Side-chain preferences of an antibody Fv against a cyanobacterial SH3 domain-containing protein

The target is an SH3 domain-containing protein from Cyanophyceae, represented by this sequence: MPLAPKAANADLSDKQAAEERCVSFLPGTGSTGGFLTGRDLGSRINVRAGAGTHHLVRHQGRIGDEIDQLLDWGVAPDGSCWFKVRLTRSGIVGWVRSDFVELIPGPLDNL

The starting binder is an antibody Fv of 226 residues: VH: QVQLVQSGAEVKKPGASVKVSCKASGYPIALPTLHWVRQAPGQGLEWMGYIFPYLGKTKYNEKFRGKATMTSDTSASTAYMELSSLRSDDTAVYYCARPGRHILSFVYWGQGTTVTVSS VL: DIVMTQSPSTLSASVGDRVTITCKASQDIGKKLAWYQQKPGKAPKLLISDASKLQSGVPSRFSGSGSGTEFTLTISSLQPDDFATYFCQQYYTLPLTFGQGTKLEIK

This is the structural model for those sequences.
């Protein structure tokens, strides 16, 4: 039982570090787009209902599918960084692990 | 493990065109954007644009739209950049470069291709 | 376009010196700034991203700081291998833009 409190503290510190790393990937301001990417050209990219592999797959994207909006970010229980994105062609919104997203900052907004 | 190997130096006359290649290796599992950057003599680095090689989708710096054409051949793991209607001020070293994960800072660079345009 | 302005253009220093190179952005870019080292005839080498995060394999004598519009690259104790040209680069927005460079020369 004594090791569980130490593991819990390590888990909290690890989550804070994962959040800081994930935040460092975010663009500054303005619109953000990007592309789905992956290891293999034929791979499908799971687009999920939430941050983490325990969430329902809403859609399977393909490498090269365009992202026109970054809506949110989050860290899954395993410490992985996830992005909530909107796919340009389908309009589908969902969560994708950051390893499968290349974010491209938009041009400056002249508001 | 990631390597970007570019084609050799080119000497061209004004009005000609040139096509520079960039072959990627050590790269079997991910295909992020591939960027082109030029460095003219006595000047700094200029971002020219990117291609996403899987689909051939491109984005150009407006300064180089109409001058540069970026293409790719995914079966050969090779990207190309063609410069048209060459002028003496197109003399520069041209680099292909790949970002690391998530951000557009360039972790991997080709060795550069010198293009010299002389009359 | 975001203009990146470096100072000084040329810096003369001796081995062992502490040197500082400055980069100014024409607007707030947060921490979306990278530093590169380039030696003659070679491609640039990434040193720092996110203004202060040292790339793997880069010696700890290199450090970066700043946010917003003003950024610095510091070499705490200059080594012979450090004589090169240094560039900053913003990745806050497209087009990506670089500073004009700072040439670090042996005194």
């Amino acid at each position: 039982m004594p090791l569980a409190p130490k593991a819990a503290n390590a888990d909290l510190s690890d989550k804070q570090a994962a959040e800081e790393r994930c935040v460092s990937f975010l663009p500054g301001t303005g619109s953000t787009g990007g592309f789905l990417t992956g290891r293999d050209l034929g791979s499908r990219i799971n687009v999920r209902a939430g941050a983490g592999t325990h969430h329902l797959v809403r859609h399977q994207g393909r490498i090269g599918d365009e992202i026109d909006q970054l809506l949110d970010w989050g860290v899954a229980p395993d410490g992985s960084c996830w992005f909530k994105v909107r796919l340009t062609r389908s309009g589908i919104v969902g969560w994708v692990r950051s390893d499968f997203v290349e974010l491209i900052p938009g041009p400056l907004d002249n508001l | 493990q990631v390597q970007l190997v570019q084609s050799g130096a080119e000497v061209k006359k004004p009005g000609a065109s040139v096509k520079v290649s960039c072959k990627a290796s050590g790269y079997p599992i991910a295909l992020p954007t591939l960027h082109w950057v030029r460095q003219a003599p006595g000047q700094g680095l200029e971002w020219m644009g990117y291609i996403f090689p899987y689909l051939g989708k491109t984005k150009y710096n407006e300064k180089f739209r109409g001058k540069a054409t970026m293409t790719s051949d995914t079966s050969a793991s090779t990207a190309y950049m063609e410069l048209s209607s060459l002028r003496s001020d197109d003399t520069a070293v041209y680099y292909c470069a790949r970002p690391g994960r998530h951000i557009l800072s360039f972790v991997y660079w080709g060795q550069g291709t010198t293009v010299t345009v002389s009359s | 376009d975001i203009v990146m302005t470096q100072s000084p253009s040329t810096l003369s220093a001796s081995v062992g010196d502490r040197v500082t190179i400055t980069c100014k952005a024409s607007q707030d870019i947060g921490k979306k700034l990278a530093w590169y080292q380039q030696k003659p005839g070679k491609a640039p080498k990434l040193l720092i991203s996110d203004a202060s995060k040292l790339q793997s394999g880069v010696p700890s004598r290199f450090s970066g700081s700043g946010s917003g519009t003003e950024f610095t690259l510091t070499i705490s104790s200059l080594q012979p291998d450090d004589f090169a040209t240094y560039f900053c680069q913003q990745y806050y927005t497209l087009p990506l833009t670089f500073g004009q460079g700072t040439k670090l020369e042996i005194k």

The site spans several parts of the target. Strands contribute the hydrophobic F35, I104 and P105 and the acidic E66 and E102. The helical residues S24 and F25 lead into a loop from L26 to T29, and another loop runs from T37 to L41.

Binder residues carry the prefix HC (heavy chain) or LC (light chain), and unprefixed residues belong to the target. Numbering is sequential along each chain and follows no antibody scheme. All structures and effects described here are computed predictions, assessed at the interface, and none is measured. Each variant is built on the current lead, initially the starting design, and compared with it.

1. HC H102L + LC K32L makes the modelled interaction much weaker. In the starting design, HC H102 rests against F25 and S98, while LC K32 hydrogen-bonds to the backbone of S24 and L26 and lies against P27. The variant has no reliably predicted binding arrangement. Leucine cannot replace the lysine's hydrogen bonds, which is a plausible cause, although the two swaps cannot be separated.

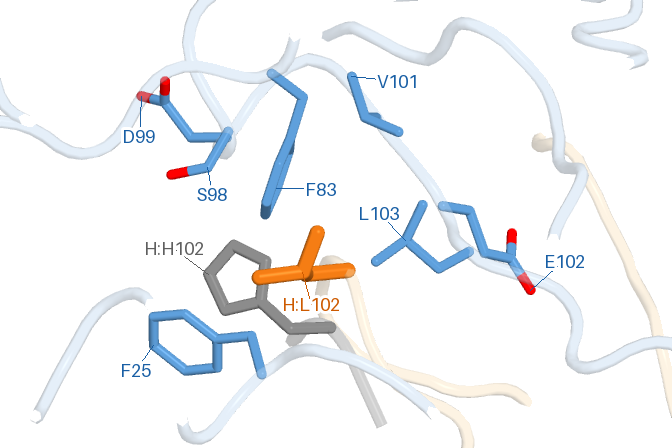
HC H102L is shown with target residues including F25, S98 and D99, with the old side chain in gray, the new one in orange and the target's residues in blue. Throughout, dashed lines are the polar contacts of just the one model drawn; the text counts only contacts that most of the models share.

2. HC P28N + HC Y54A comes out ahead in the prediction and becomes the current lead. HC position 28 is peripheral, grazing R39 as proline and L41 as asparagine. The alanine gives up the contacts of HC Y54 with L41 and I63, while HC L31 gains one with G38. The binder's loops may settle more comfortably, but the contacts offer no clear explanation for the gain.

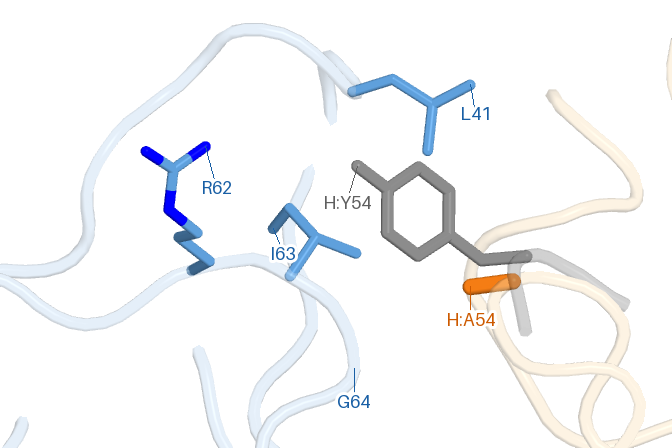
HC Y54A is shown beside target L41, R62, I63 and G64.

3. HC Y50F + LC K32L falls far behind in the prediction. In the current lead, HC Y50 lies on F35 and I104, and LC K32 bonds to the L26 backbone and touches P27. The swaps remove a hydroxyl and a charged amine, and the Fv can no longer be placed with confidence. Since variant 1 shares LC K32L, suspicion falls on the loss of the lysine, though neither variant isolates it.

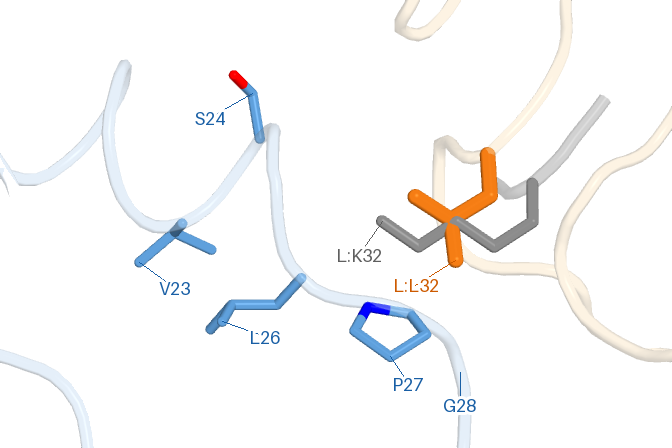
LC K32L is shown with target V23, S24, L26, P27 and G28.

4. With HC L31Q + HC T33I, the modelled interaction gets much weaker. HC L31 sits among G38, R39, L41 and I63, its backbone bonded to T37. HC T33 touches F35 and holds E102 through both backbone and side-chain hydrogen bonds. No dependable structure emerges for the variant, but either swap could be a mismatch: glutamine brings an amide to a partly hydrophobic patch, and isoleucine has no hydroxyl to offer the carboxylate.

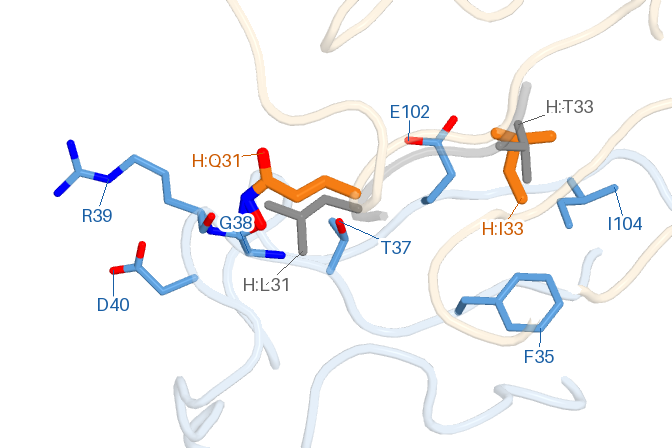
HC L31Q + HC T33I is shown with target residues including F35, T37, R39 and E102.

5. HC H102W + LC Y92Q comes out far behind in the prediction. The swaps replace the histidine that meets F25 and S98 and the tyrosine that covers G28 and T29 and bonds to the G28 backbone. The resulting complex is too uncertain for its contacts to be read. Tryptophan may be too bulky here, and flexible glutamine may cover the loop less well than a flat ring.

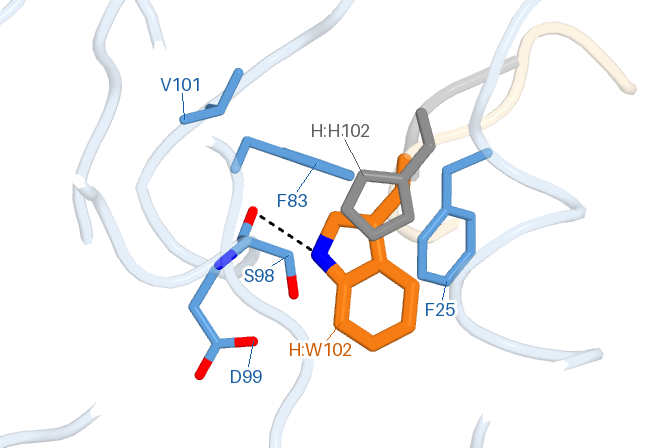
HC H102W is shown among target F25, F83, S98, D99 and V101.

6. HC P32K + HC R101E makes the modelled interaction much stronger, and both swaps are carried forward. HC R101 bonds to the D99 backbone but holds its positive charge close to R39. The glutamate makes no persistent contact in this model, so any benefit from it probably lies in relieving that repulsion. HC K32 lies against the acidic E102, which the proline only brushes. Elsewhere, LC Q27 reaches L108 and HC L31 leaves G38. Both swaps appear to improve the charge match, and their shares of the gain are unknown.

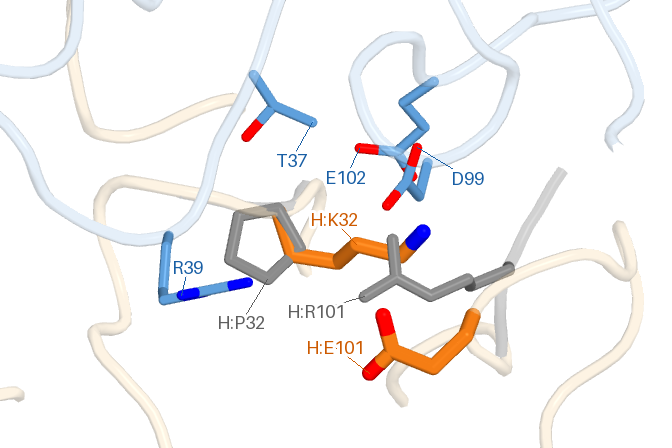
HC P32K + HC R101E is shown with target T37, R39, D99 and E102.

7. HC L31H + HC F52Y leaves the modelled interaction much weaker. Both new residues keep the old contacts and add a hydrogen bond to the target backbone, HC H31 at G38 and HC Y52 at L36. However, HC Y50 loses F35 and the light chain loses L108. The added bonds may fail to repay the cost of taking polar groups out of water, although the local contacts alone do not explain so large a decline.

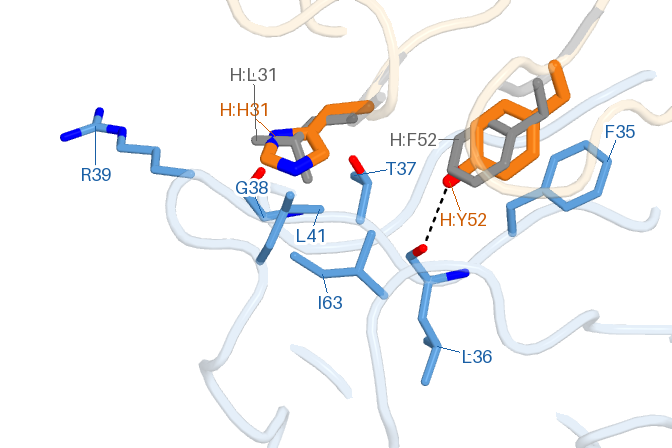
HC L31H + HC F52Y is shown with target F35 to R39, L41 and I63.

8. LC Y91N comes out ahead in the prediction and joins the current lead. The tyrosine only skims G28 and P105, and the asparagine only skims P105, so the effect is probably indirect. A smaller residue may let neighboring loops settle: HC H102 gains a hydrogen bond to S24, HC I103 reaches P27, and HC K59 meets N110. The gain comes despite the loss of light-chain contacts with L108 and the V23 backbone.

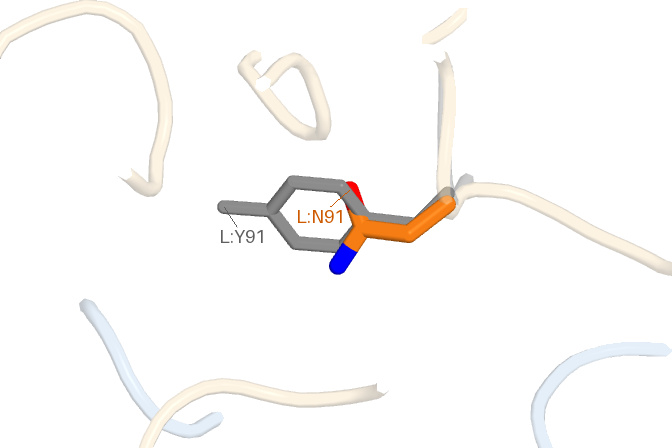
LC Y91N is shown with no target residue near enough to be drawn.

9. Under HC Y50M + LC K53L, the modelled interaction gets much weaker. HC Y50 now spans F35 and I104 and hydrogen-bonds to the N110 backbone, whereas methionine retains only I104. LC L53 largely withdraws from S24, and HC K59 loses its packing against N110. Methionine is hydrophobic but has neither a ring nor a hydroxyl, which may account for part of the decline.

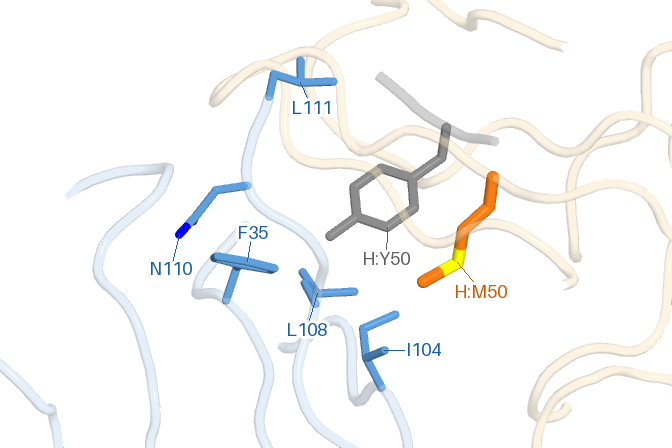
HC Y50M is shown with target F35, I104, L108, N110 and L111.

10. HC E101K + HC I103N ends far behind in the prediction. HC I103 fills a hydrophobic patch formed by target F25, L26, P27, L103 and P105, where the polar asparagine makes no lasting contact. HC E101 touches F25 in the current lead, while the lysine merely grazes D99 and restores the positive charge removed in variant 6. Two hydrogen bonds to S24 also disappear. Poorer packing and a less suitable charge could both contribute.

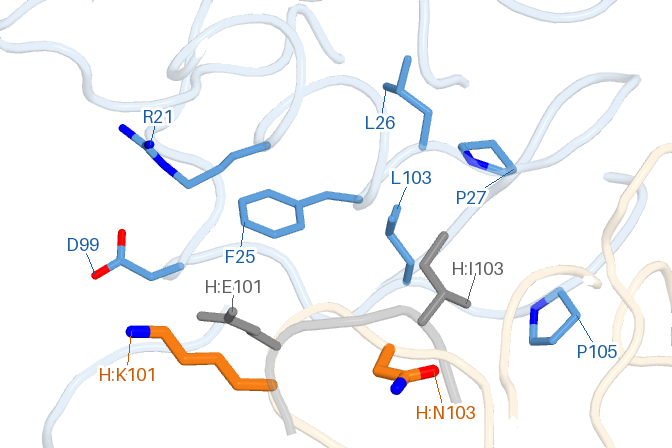
HC E101K + HC I103N is shown with target residues including F25, P27, D99, L103 and P105.

11. HC K32H + HC T33L greatly weakens the modelled interaction. In the current lead, HC K32 forms a salt bridge with E102, and HC T33 adds its hydrogen bonds. Histidine offers a hydrogen bond in place of the salt bridge, while leucine touches E102 and I104 without bonding to either. The likely cost is a carboxylate left at the interface with poorer polar support.

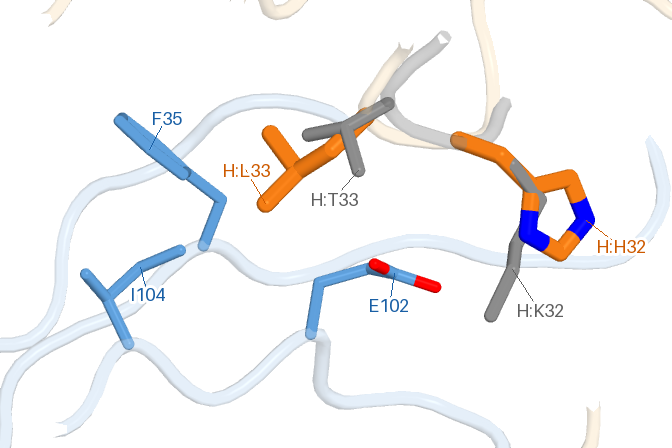
HC K32H + HC T33L is shown with target F35, E102 and I104.

12. HC Y50N + LC Y92R comes out far behind in the prediction. The short asparagine keeps none of the tyrosine's contacts with F35, I104 and N110. LC R92 still meets G28 but loses T29, and the salt bridge from HC K32 to E102 is also gone. Together with variants 5 and 9, this suggests that broad aromatic side chains suit both positions.

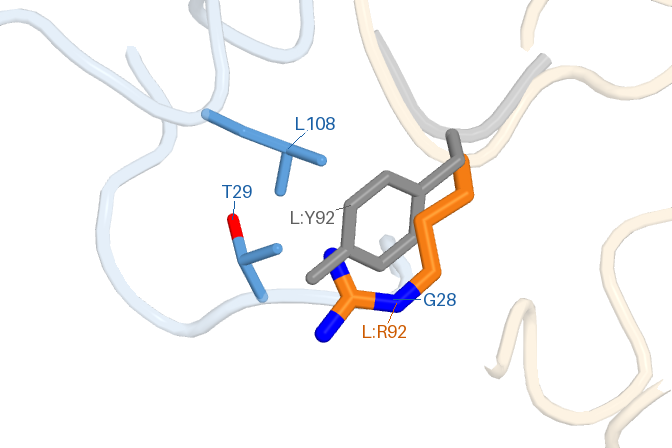
LC Y92R is shown beside target G28, T29 and L108.

13. With HC L55D + LC K32F, the modelled interaction is much weaker. The aspartate stays against F35 and G64, as the leucine does, but brings a negative charge close to E66. Phenylalanine lies along L26, P27 and G28 yet cannot reproduce the lysine's hydrogen bonds to the S24 and L26 backbone. Since packing survives at both positions, repulsion and lost bonds are the more plausible causes.

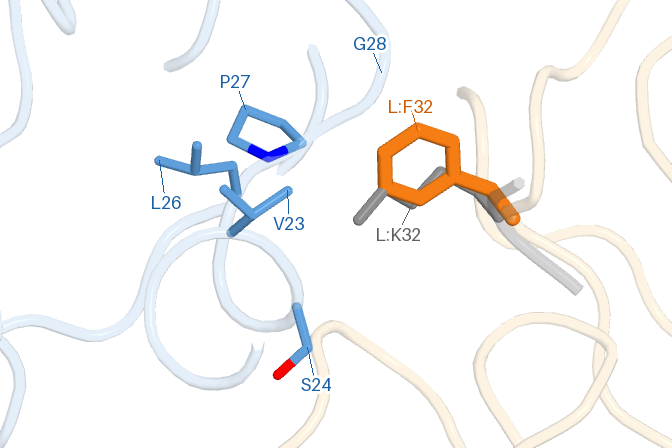
LC K32F is shown with target V23, S24, L26, P27 and G28.

14. HC K57I + HC I103L comes out behind in the prediction. HC I57 keeps F35 but gives up L111 and the salt bridge to E66. HC L103 still reaches target P27, L103 and P105, while losing F25 and L26. Leucine and isoleucine differ only in branching, so the patch seems sensitive to shape, although the lost salt bridge could equally explain the outcome.

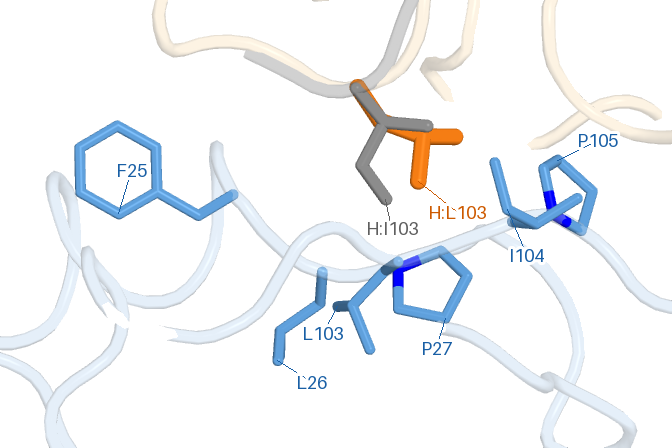
HC I103L is shown with target F25 to P27 and L103 to P105.

15. LC D50N + LC L94F makes the modelled interaction much weaker. The asparagine retains little of the aspartate's contact with S24, and the phenylalanine keeps I104 but exchanges N110 for P105. The heavy chain also loses contacts with S24, F25 and N110. Such scattered losses suggest a shift in how the Fv sits, caused by the larger ring, the lost charge or both.

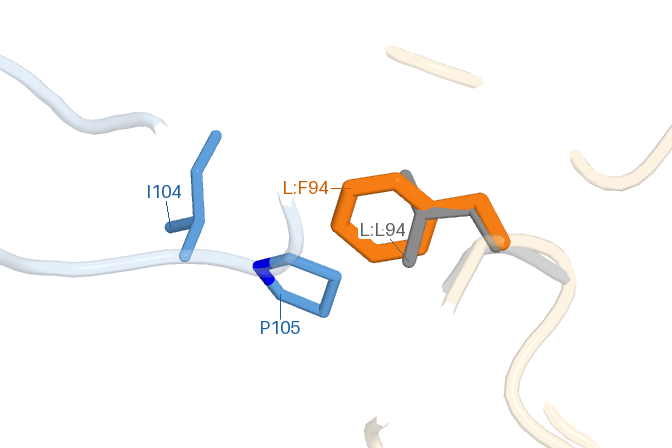
LC L94F is shown with target I104 and P105, with the old binder superimposed on the new pose.

16. HC I103P falls behind in the prediction. Proline keeps F25 but no longer reaches target L26, P27, L103 or P105, and HC K59 slips off N110. This single swap supports the inference that the isoleucine's reach across the patch matters, though proline may also constrain the loop backbone.

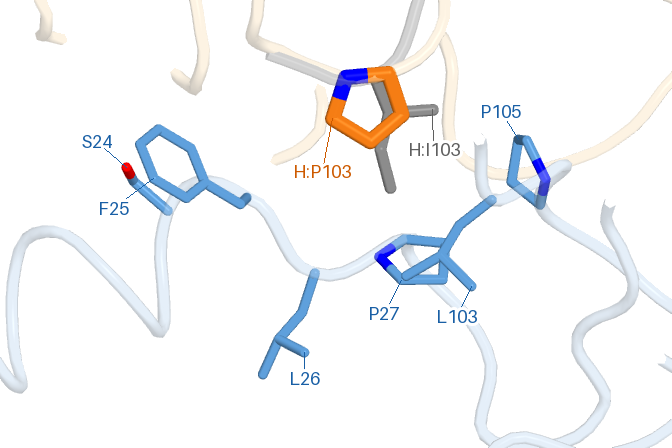
HC I103P is shown with target S24 to P27, L103 and P105.

17. LC D50R leaves the modelled interaction much weaker. Arginine keeps S24 and adds both packing against V23 and a hydrogen bond to its backbone. Meanwhile HC H102 loses its hold on S24, and HC E101 leaves F25. The long, positive side chain seems to gain its contacts at the expense of the third heavy-chain loop, CDR-H3.

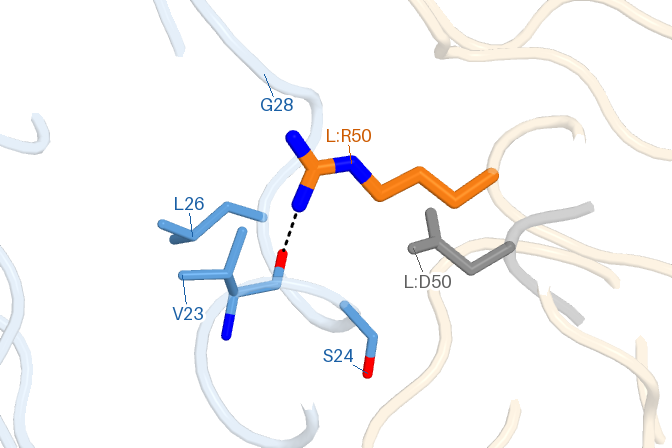
LC D50R is shown with target V23, S24, L26 and G28.

The best design of the series is variant 8, which carries HC P28N + HC P32K + HC Y54A + HC R101E + LC Y91N. Its interface is confidently predicted, and its modelled interaction is much stronger than that of the starting design.

Its sequence is: VH: QVQLVQSGAEVKKPGASVKVSCKASGYNIALKTLHWVRQAPGQGLEWMGYIFPALGKTKYNEKFRGKATMTSDTSASTAYMELSSLRSDDTAVYYCARPGEHILSFVYWGQGTTVTVSS VL: DIVMTQSPSTLSASVGDRVTITCKASQDIGKKLAWYQQKPGKAPKLLISDASKLQSGVPSRFSGSGSGTEFTLTISSLQPDDFATYFCQQNYTLPLTFGQGTKLEIK

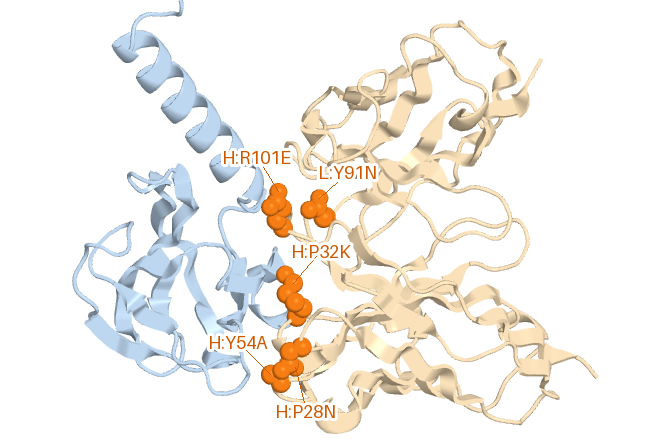
The final complex is shown with the target in pale blue, the binder in pale orange and the side chains that differ from the start as orange spheres.

Against this target, the predictions favor a binder that covers the hydrophobic patches closely and matches the charges around them, though most individual preferences are inferred from paired swaps. The favored packing comes from isoleucine at HC 103 between F25 and P105, tyrosine at HC 50 across F35 and I104, and tyrosine at LC 92 over G28 and T29. Phenylalanine at HC 52 and leucines at HC 31, HC 55 and LC 94 complete it.

Among polar residues, the predictions favor HC K32 and HC T33 for E102, HC K57 for E66, and HC H102, LC K32 and LC D50 around S24. They also prefer glutamate to a positive residue at HC 101, and asparagine to tyrosine at LC 91. They disfavor like charges near R39 or E66, polar replacements on the hydrophobic patches, and hydrophobic replacements for hydrogen-bond donors. Larger side chains that add a local contact while displacing their neighbors' contacts are also expected to weaken the interaction.